# Changing a minibinder against stress response protein SCP2

The target is stress response protein SCP2 from Mycobacteriales.

Target sequence: MSLRKEGGVALAQVWMGLGWDPVQRSAKRGFFGGGGGGSAIDLDASVLMFSQGQCVETVYFGHLKAKDRSIIHSGDNLTGEGAGDDEVISVNLAAIAPHVDNLVFVVTSYRGQTFAEVQNAYCRLIDQTTNAELARYTLAGGMPFTGVTMAVVNREPDGWKMRAIGEGFNGKTANKAIPFVTPYLG

Starting binder: VRLSFRAPDGIKIELNVDALGAAEARAQYDELVARGFQPNEQLNLVDDRGRRVSPDSLPPRRRR

A model of the two together, with the target as the first chain:
């Protein structure tokens, strides 16, 4: 018997919010990244969906909605609400297709700046049912990598379980994380 | 109460114990120790006043 909030009630809907310093932020980031300023920072949030150790779908700026509609990437949901996350991915855990057993949350720097070079960057995971911030990652001033695996959320008999990872990888896209996240799949 | 730690490569991570629940927070604490994080140096539970909290004050993940 599970007494954990992940056991079905508390972790039903989760948001991944990604934000970084507005001074370096592209004004068009919410639609598709692309800065007009010189050395613009272009961070991307993504969710990799796994079935039996294989990545079967990735939700990212080039594929905004999972086929089962359980995961939706929305770069413009922050019309003045909250801390001003620049990108948000919403996850309805109850709607995830039965064969999907792991979700991997990643952030990448599309233009290749490392997180050691990025200012005021953060990622957070929010329990949307309670509006409580489950986790916050301070990305700015961190590792000399272009990608970070934030968390793994895996299906267990008593509900979805979240594990914070925080491990860097060299890659500018979410698919580059795949070799590095396999040991963390539940 | 927050579980605060820094990944080996510098990213700071803060987990909200109140939002996750004490049993789940204990499970994540134990997993991080198994990954090699050093208690009370790299891996800290802190209360709202910033004081260190013992992980033994959290219930076990599951009774046998």
């Amino acid at each position: 018997m599970s007494l954990r909030k992940e056991g079905g009630v508390a972790l039903a809907q989760v948001w991944m919010g990604l934000g970084w310093d507005p001074v370096q932020r592209s004004a068009k980031r919410g639609f598709f990244g692309g800065g007009g300023g010189g050395s613009a920072i272009d961070l991307d949030a993504s969710v990799l969906m796994f079935s039996q150790g294989q990545c079967v779908e990735t939700v990212y700026f080039g594929h905004l909605k999972a086929k089962d509609r359980s995961i939706i990437h929305s770069g413009d949901n922050l019309t003045g609400e909250g801390a001003g996350d620049d990108e948000v991915i919403s996850v309805n855990l109850a709607a995830i297709a039965p064969h999907v057993d792991n979700l991997v949350f990643v952030v990448t720097s599309y233009r290749g700046q490392t997180f050691a070079e990025v200012q005021n960057a953060y990622c957070r995971l929010i329990d949307q049912t309670t509006n409580a911030e489950l986790a916050r990652y301070t990305l700015a001033g961190g590792m000399p990598f272009t990608g970070v695996t934030m968390a793994v959320v895996n299906r267990e008999p008593d509900g979805w379980k979240m594990r914070a990872i925080g491990e860097g990888f060299n890659g500018k896209t979410a698919n580059k994380a795949i070799p590095f996240v396999t040991p963390y799949l539940g | 109460v927050r579980l605060s730690f820094r990944a080996p490569d510098g990213i700071k991570i803060e987990l909200n114990v109140d939002a996750l629940g004490a049993a789940e927070a204990r499970a994540q604490y134990d997993e991080l120790v198994a990954r090699g994080f050093q208690p009370n140096e790299q891996l800290n539970l802190v209360d709202d006043r910033g004081r260190r909290v013992s992980p033994d004050s959290l219930p076990p993940r599951r009774r046998r």

Every structure and binding effect here is a computed prediction, not a measurement.

## The tail and the first strand

Arg62, in the binder's tail, has no lasting hold on the target. Is Arg62Asn predicted to harm or help the complex?

Result: Neither; it is roughly neutral, so the starting design remains the parent. Asn62 is equally unengaged, which may explain the tolerance.

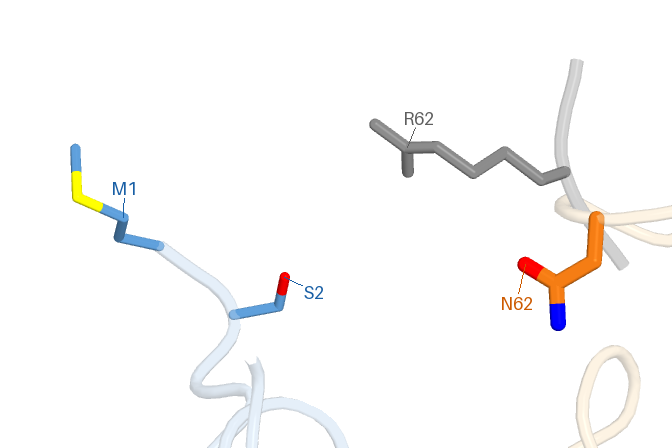
Arg62Asn near the target's Met1 and Ser2, with the old side chain gray, the new one orange and target residues blue. Only one of the repeated predictions is pictured each time, with dashes for its possible hydrogen bonds; the description keeps to bonds found in a majority of the models.

Leu15, on the binder's first strand, rests against the target's Ala135 and Ala164. Does predicted binding survive Leu15Gln intact?

Result: No, it weakens, and the binder's placement becomes uncertain. A polar amide probably suits these small hydrophobic neighbours poorly.

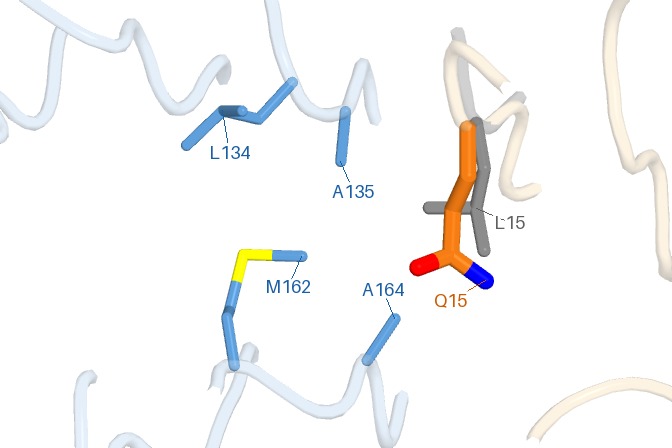
Leu15Gln with the target's Leu134, Ala135, Met162 and Ala164.

On the same strand, Ile13 lies against the target's Tyr137. True or false: is the Ile13Leu variant predicted to bind less tightly than the parent?

Result: True, and its position cannot be modelled reliably. Both residues are hydrophobic, so shape may matter: isoleucine branches nearer the backbone and favors strands.

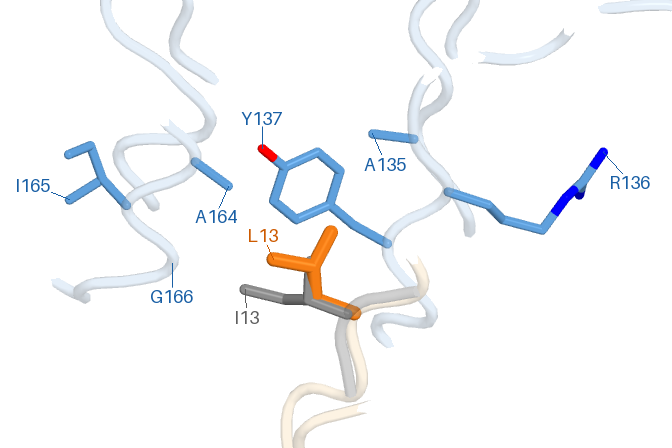
Ile13Leu with the target's Ala135 to Tyr137 and Ala164 to Gly166.

## The helix and the loops

Glu31, on the binder's first helix, forms a salt bridge with the target's Arg163, while Arg62 is free. Does pairing Glu31Val with Arg62Lys gain or lose predicted affinity?

Result: Neither; it is about unchanged, and the parent stays. Neither new residue holds the target, so the bridge appears dispensable here.

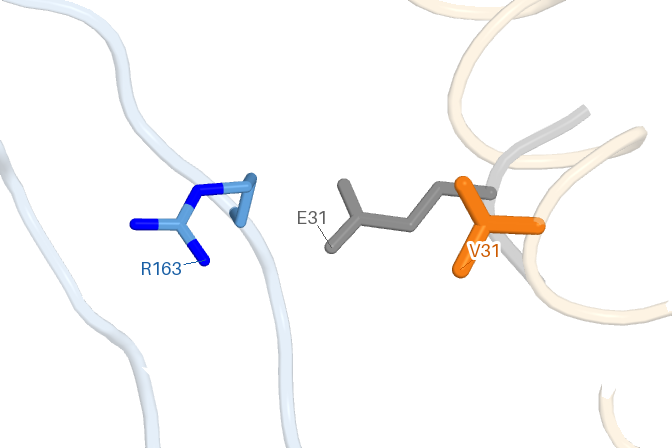
Glu31Val with the target's Arg163.

Gly10, in the loop before the binder's first strand, grazes the target's Gly142. Is Gly10Ser expected to be harmful or helpful?

Result: Helpful, and this variant becomes the parent. Ser10 lightly touches the target's Gly142, Met143 and Gly166, although the binder's Asp9 and Glu31 lose packing against target Met143 and Arg163, respectively. Serine may steady the loop while remaining small enough to fit.

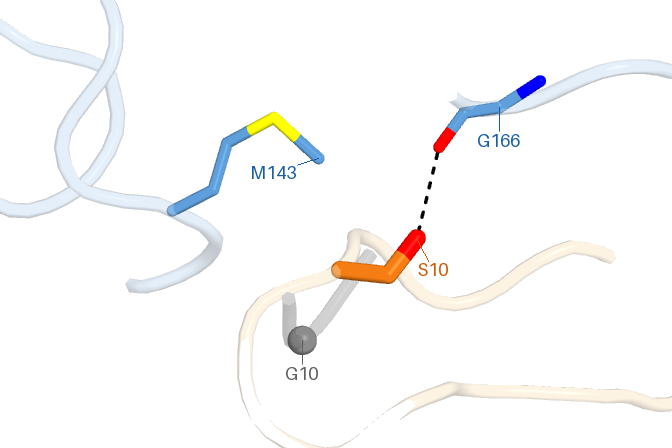
Gly10Ser with the target's Met143 and Gly166.

The binder's loop residue Phe37 makes no stable contact with the target. Does modelled binding come through Phe37Trp intact?

Result: No, it weakens, and the change is dropped. Trp37 finds no partner either, so the contacts leave the loss unexplained.

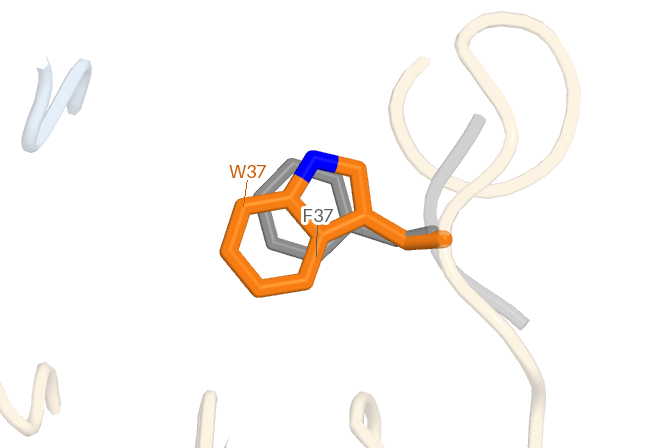
Phe37Trp, with no target residue near enough to draw.

Asn40, further along the binder, is also clear of the target. True or false: does Asn40Gly lower predicted affinity?

Result: False; it is roughly equal, and the parent stays. Gly40 remains outside the interface, so the amide probably contributes little.

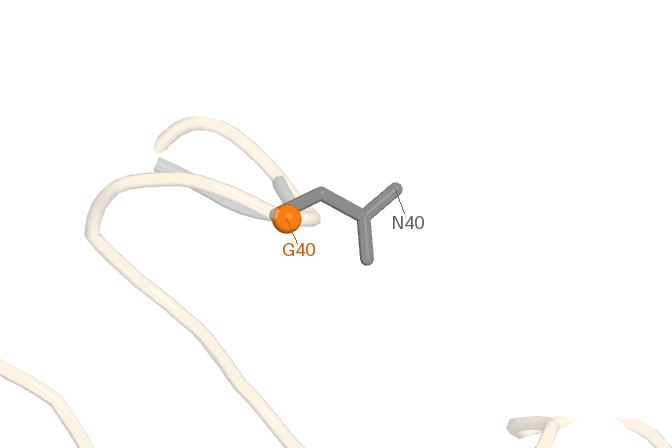
Asn40Gly, with no target residue in range.

The binder's loop residue Gly21 brushes the target's Gly8. Does Gly21Tyr raise or lower expected affinity?

Result: Neither, and the parent is retained. Tyr21 skims the target's Arg4, and the binder shifts. Its Ser10, Ala19 and Phe37 settle against target Gly142, Leu134 and Gly166, respectively, while its Ile11 leaves target Tyr137 and its Leu15 leaves both alanines. These gains and losses may cancel.

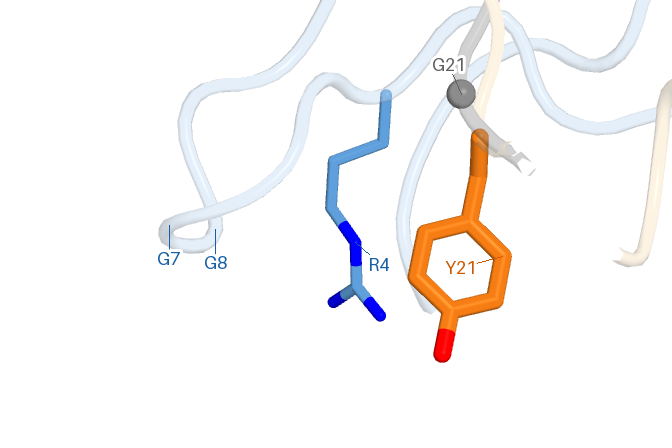
Gly21Tyr with the target's Arg4, Gly7 and Gly8.

Leu32, on the binder's first helix, has no consistent target partner. Is Leu32Met harmful or helpful to the modelled complex?

Result: Helpful; it joins Ser10 in the new parent. Met32 just reaches the target's Ala164, against which the binder's Gln28 now packs. Methionine's flexible, unbranched chain may let the helix sit more snugly.

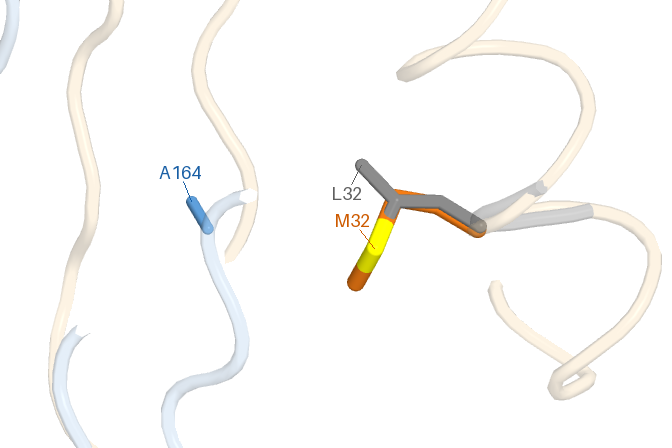
Leu32Met with the target's Ala164.

Arg64 ends the binder without engaging the target. Does predicted binding hold up under Arg64His?

Result: Yes, at about the same level, so the parent stays. His64 is also unattached, as might be expected of a loose chain end.

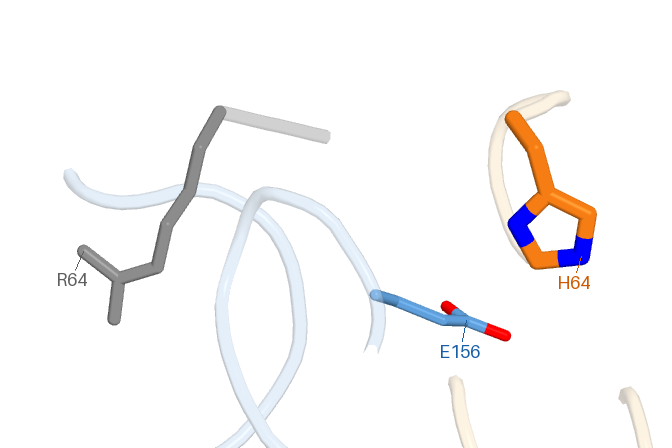
Arg64His near the target's Glu156, with the old binder laid onto the new pose.

## Charged positions on the binder

Lys12, on the binder's first strand, makes a backbone hydrogen bond with the target's Thr138, and Glu31 bridges to target Arg163. True or false: do Lys12Arg and Glu31Gln together weaken predicted binding?

Result: True. Arg12 keeps the backbone bond, but uncharged Gln31 only grazes Arg163. The binder's Leu20 loses packing with target Met162, and its Gln28 trades packing with target Ala164 for a bond to the Met162 backbone. Since Val31 was tolerated earlier, the lost bridge is a doubtful explanation, and neither change can be singled out.

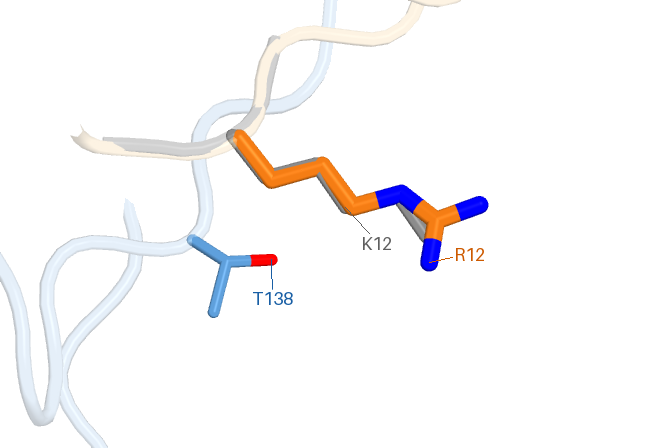
Lys12Arg with the target's Thr138.

The binder's loop residue Asp9 lightly touches the target's Gly142, Met143 and Pro144, while Asn40 is free. Does combining Asp9Tyr with Asn40Asp gain or lose computed affinity?

Result: It loses affinity. Tyr9 forms a backbone hydrogen bond with target Met143, and Asp40 stays unengaged. The contacts do not account for the loss; either the bulky ring or the relocated charge could be responsible.

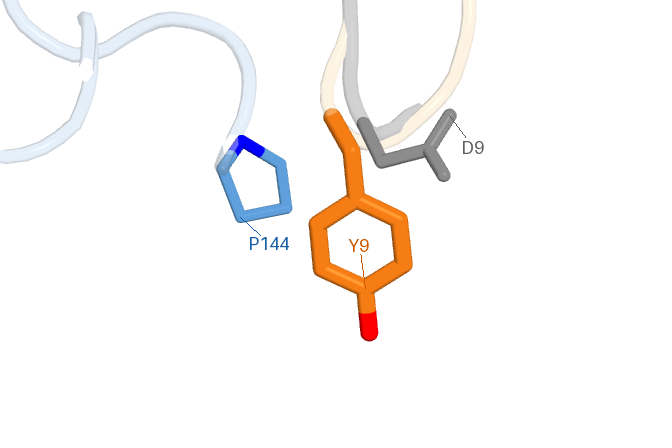
Asp9Tyr with the target's Pro144.

Arg35, on the binder's first helix, hydrogen-bonds to the backbone of the target's Ile165 and forms a close salt bridge with its Glu167. Is Arg35Glu predicted to harm or help?

Result: It harms, by a large margin. Glu35 holds neither partner, and the binder's Glu24, Gln28 and Arg61 lose contacts with target Lys161, Ala164 and Glu156, respectively. Glutamate cannot donate arginine's hydrogen bond and is probably repelled by Glu167.

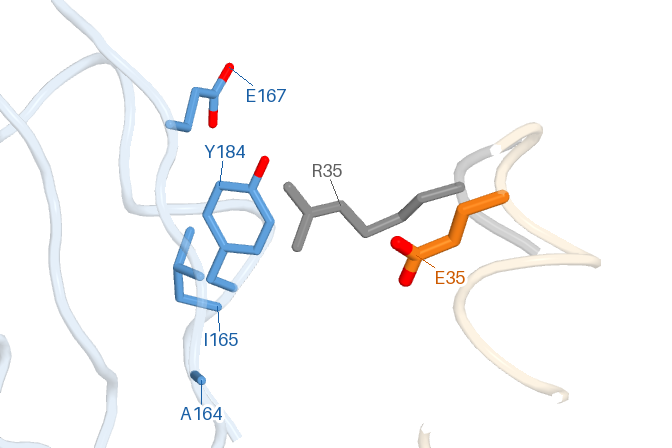
Arg35Glu with the target's Ala164, Ile165, Glu167 and Tyr184.

## Around the target's Leu134 and Glu167

The binder's loop residue Leu20 nestles against target Leu134 and Met162, and its Arg61 forms a salt bridge with target Glu156. Does expected binding survive Leu20Met with Arg61Asn?

Result: No, it weakens. Met20 merely brushes the target's Val9, and Asn61 has no partner. Losing the hydrophobic packing, the charge pair or both could explain this.

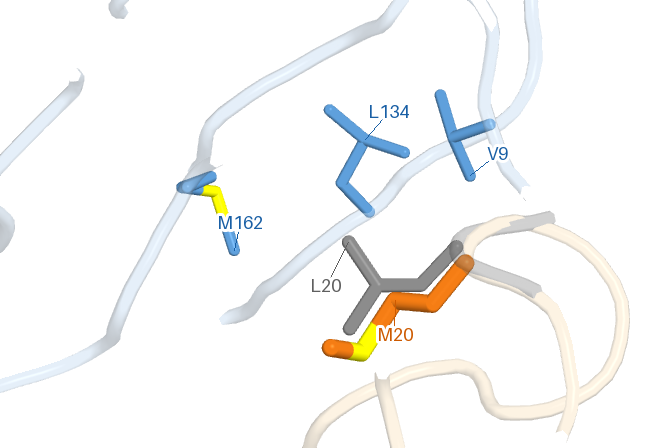
Leu20Met with the target's Val9, Leu134 and Met162.

Arg35 still holds the target's Ile165 and Glu167, while Arg62 now lies against the like-charged target Lys5. True or false: is the variant with Arg35Ile and Arg62Tyr predicted to bind less tightly?

Result: True, far less tightly. Neither replacement keeps a steady contact. Position 35 is the likelier cause, since Arg35Glu alone was very damaging and position 62 tolerated other changes. Isoleucine is uncharged, which suggests that losing arginine's bonds is costly even without repulsion.

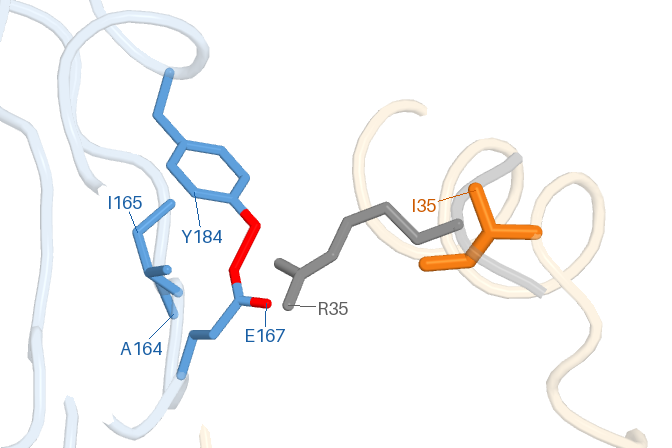
Arg35Ile with the target's Ala164, Ile165, Glu167 and Tyr184.

The binder's loop residues Val17 and Phe37 both lack stable target contacts. Does Val17Pro with Phe37Trp gain or lose predicted affinity?

Result: It gains affinity, and both changes are kept. Pro17 stays off the target, but Trp37 rests on target Gly166 as the binder shifts. The binder's Ala19 meets target Leu134 and its Gln28 bonds to the target's Met162 backbone, while its Leu15 leaves both alanines and its Leu20 leaves Met162. Tryptophan alone was unfavorable in an earlier parent, so its fit may depend on the rigid proline, on Met32 or on both.

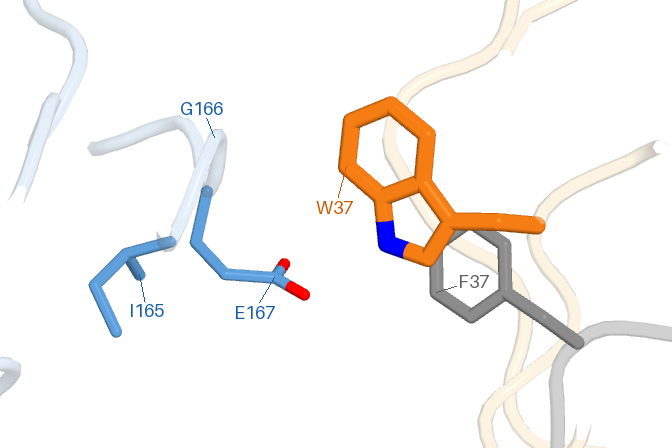
Phe37Trp with the target's Ile165, Gly166 and Glu167.

## What the target wants

The best design carries Gly10Ser, Val17Pro, Leu32Met and Phe37Trp. It is predicted to bind far better than the start, with a confidently modelled interface.

Final binder: VRLSFRAPDSIKIELNPDALGAAEARAQYDEMVARGWQPNEQLNLVDDRGRRVSPDSLPPRRRR

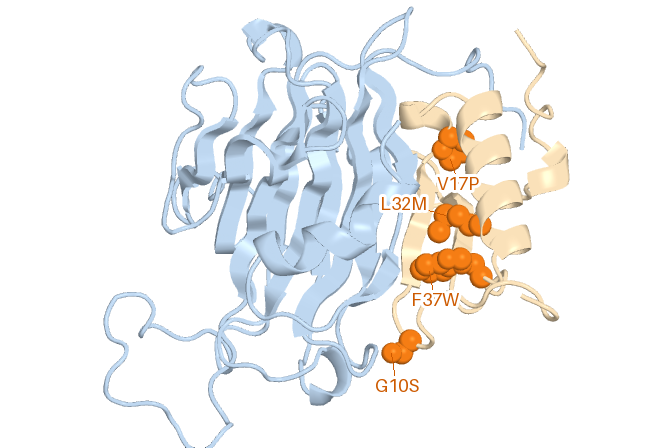
The final complex, with the target pale blue, the binder pale orange and the changed side chains as orange spheres.

The predictions favor a binder strand that pairs through the backbones of Lys12, Glu14 and Asn16 with the target's Thr138, Arg136 and Leu134. Hydrophobic side chains support it: Ile11 against target Leu139 and Met143, Ile13 against target Tyr137, and Ala19 and Leu20 against target Leu134. The small Ser10 fits beside target Gly142 and bonds to the Met143 backbone.

On the helix, they favor a positively charged Arg35 facing the target's Glu167, a polar Gln28 bonding to the target backbone at Met162 and Ala164, and a flexible Met32. Trp37 covers target Gly166, but is favored only alongside Pro17 and Met32.

The predictions argue most strongly against replacing Arg35. They also disfavor leucine at binder position 13 and glutamine at 15, even though Leu15 ends without steady target contacts. Binder positions 40, 62 and 64 appear to offer little gain.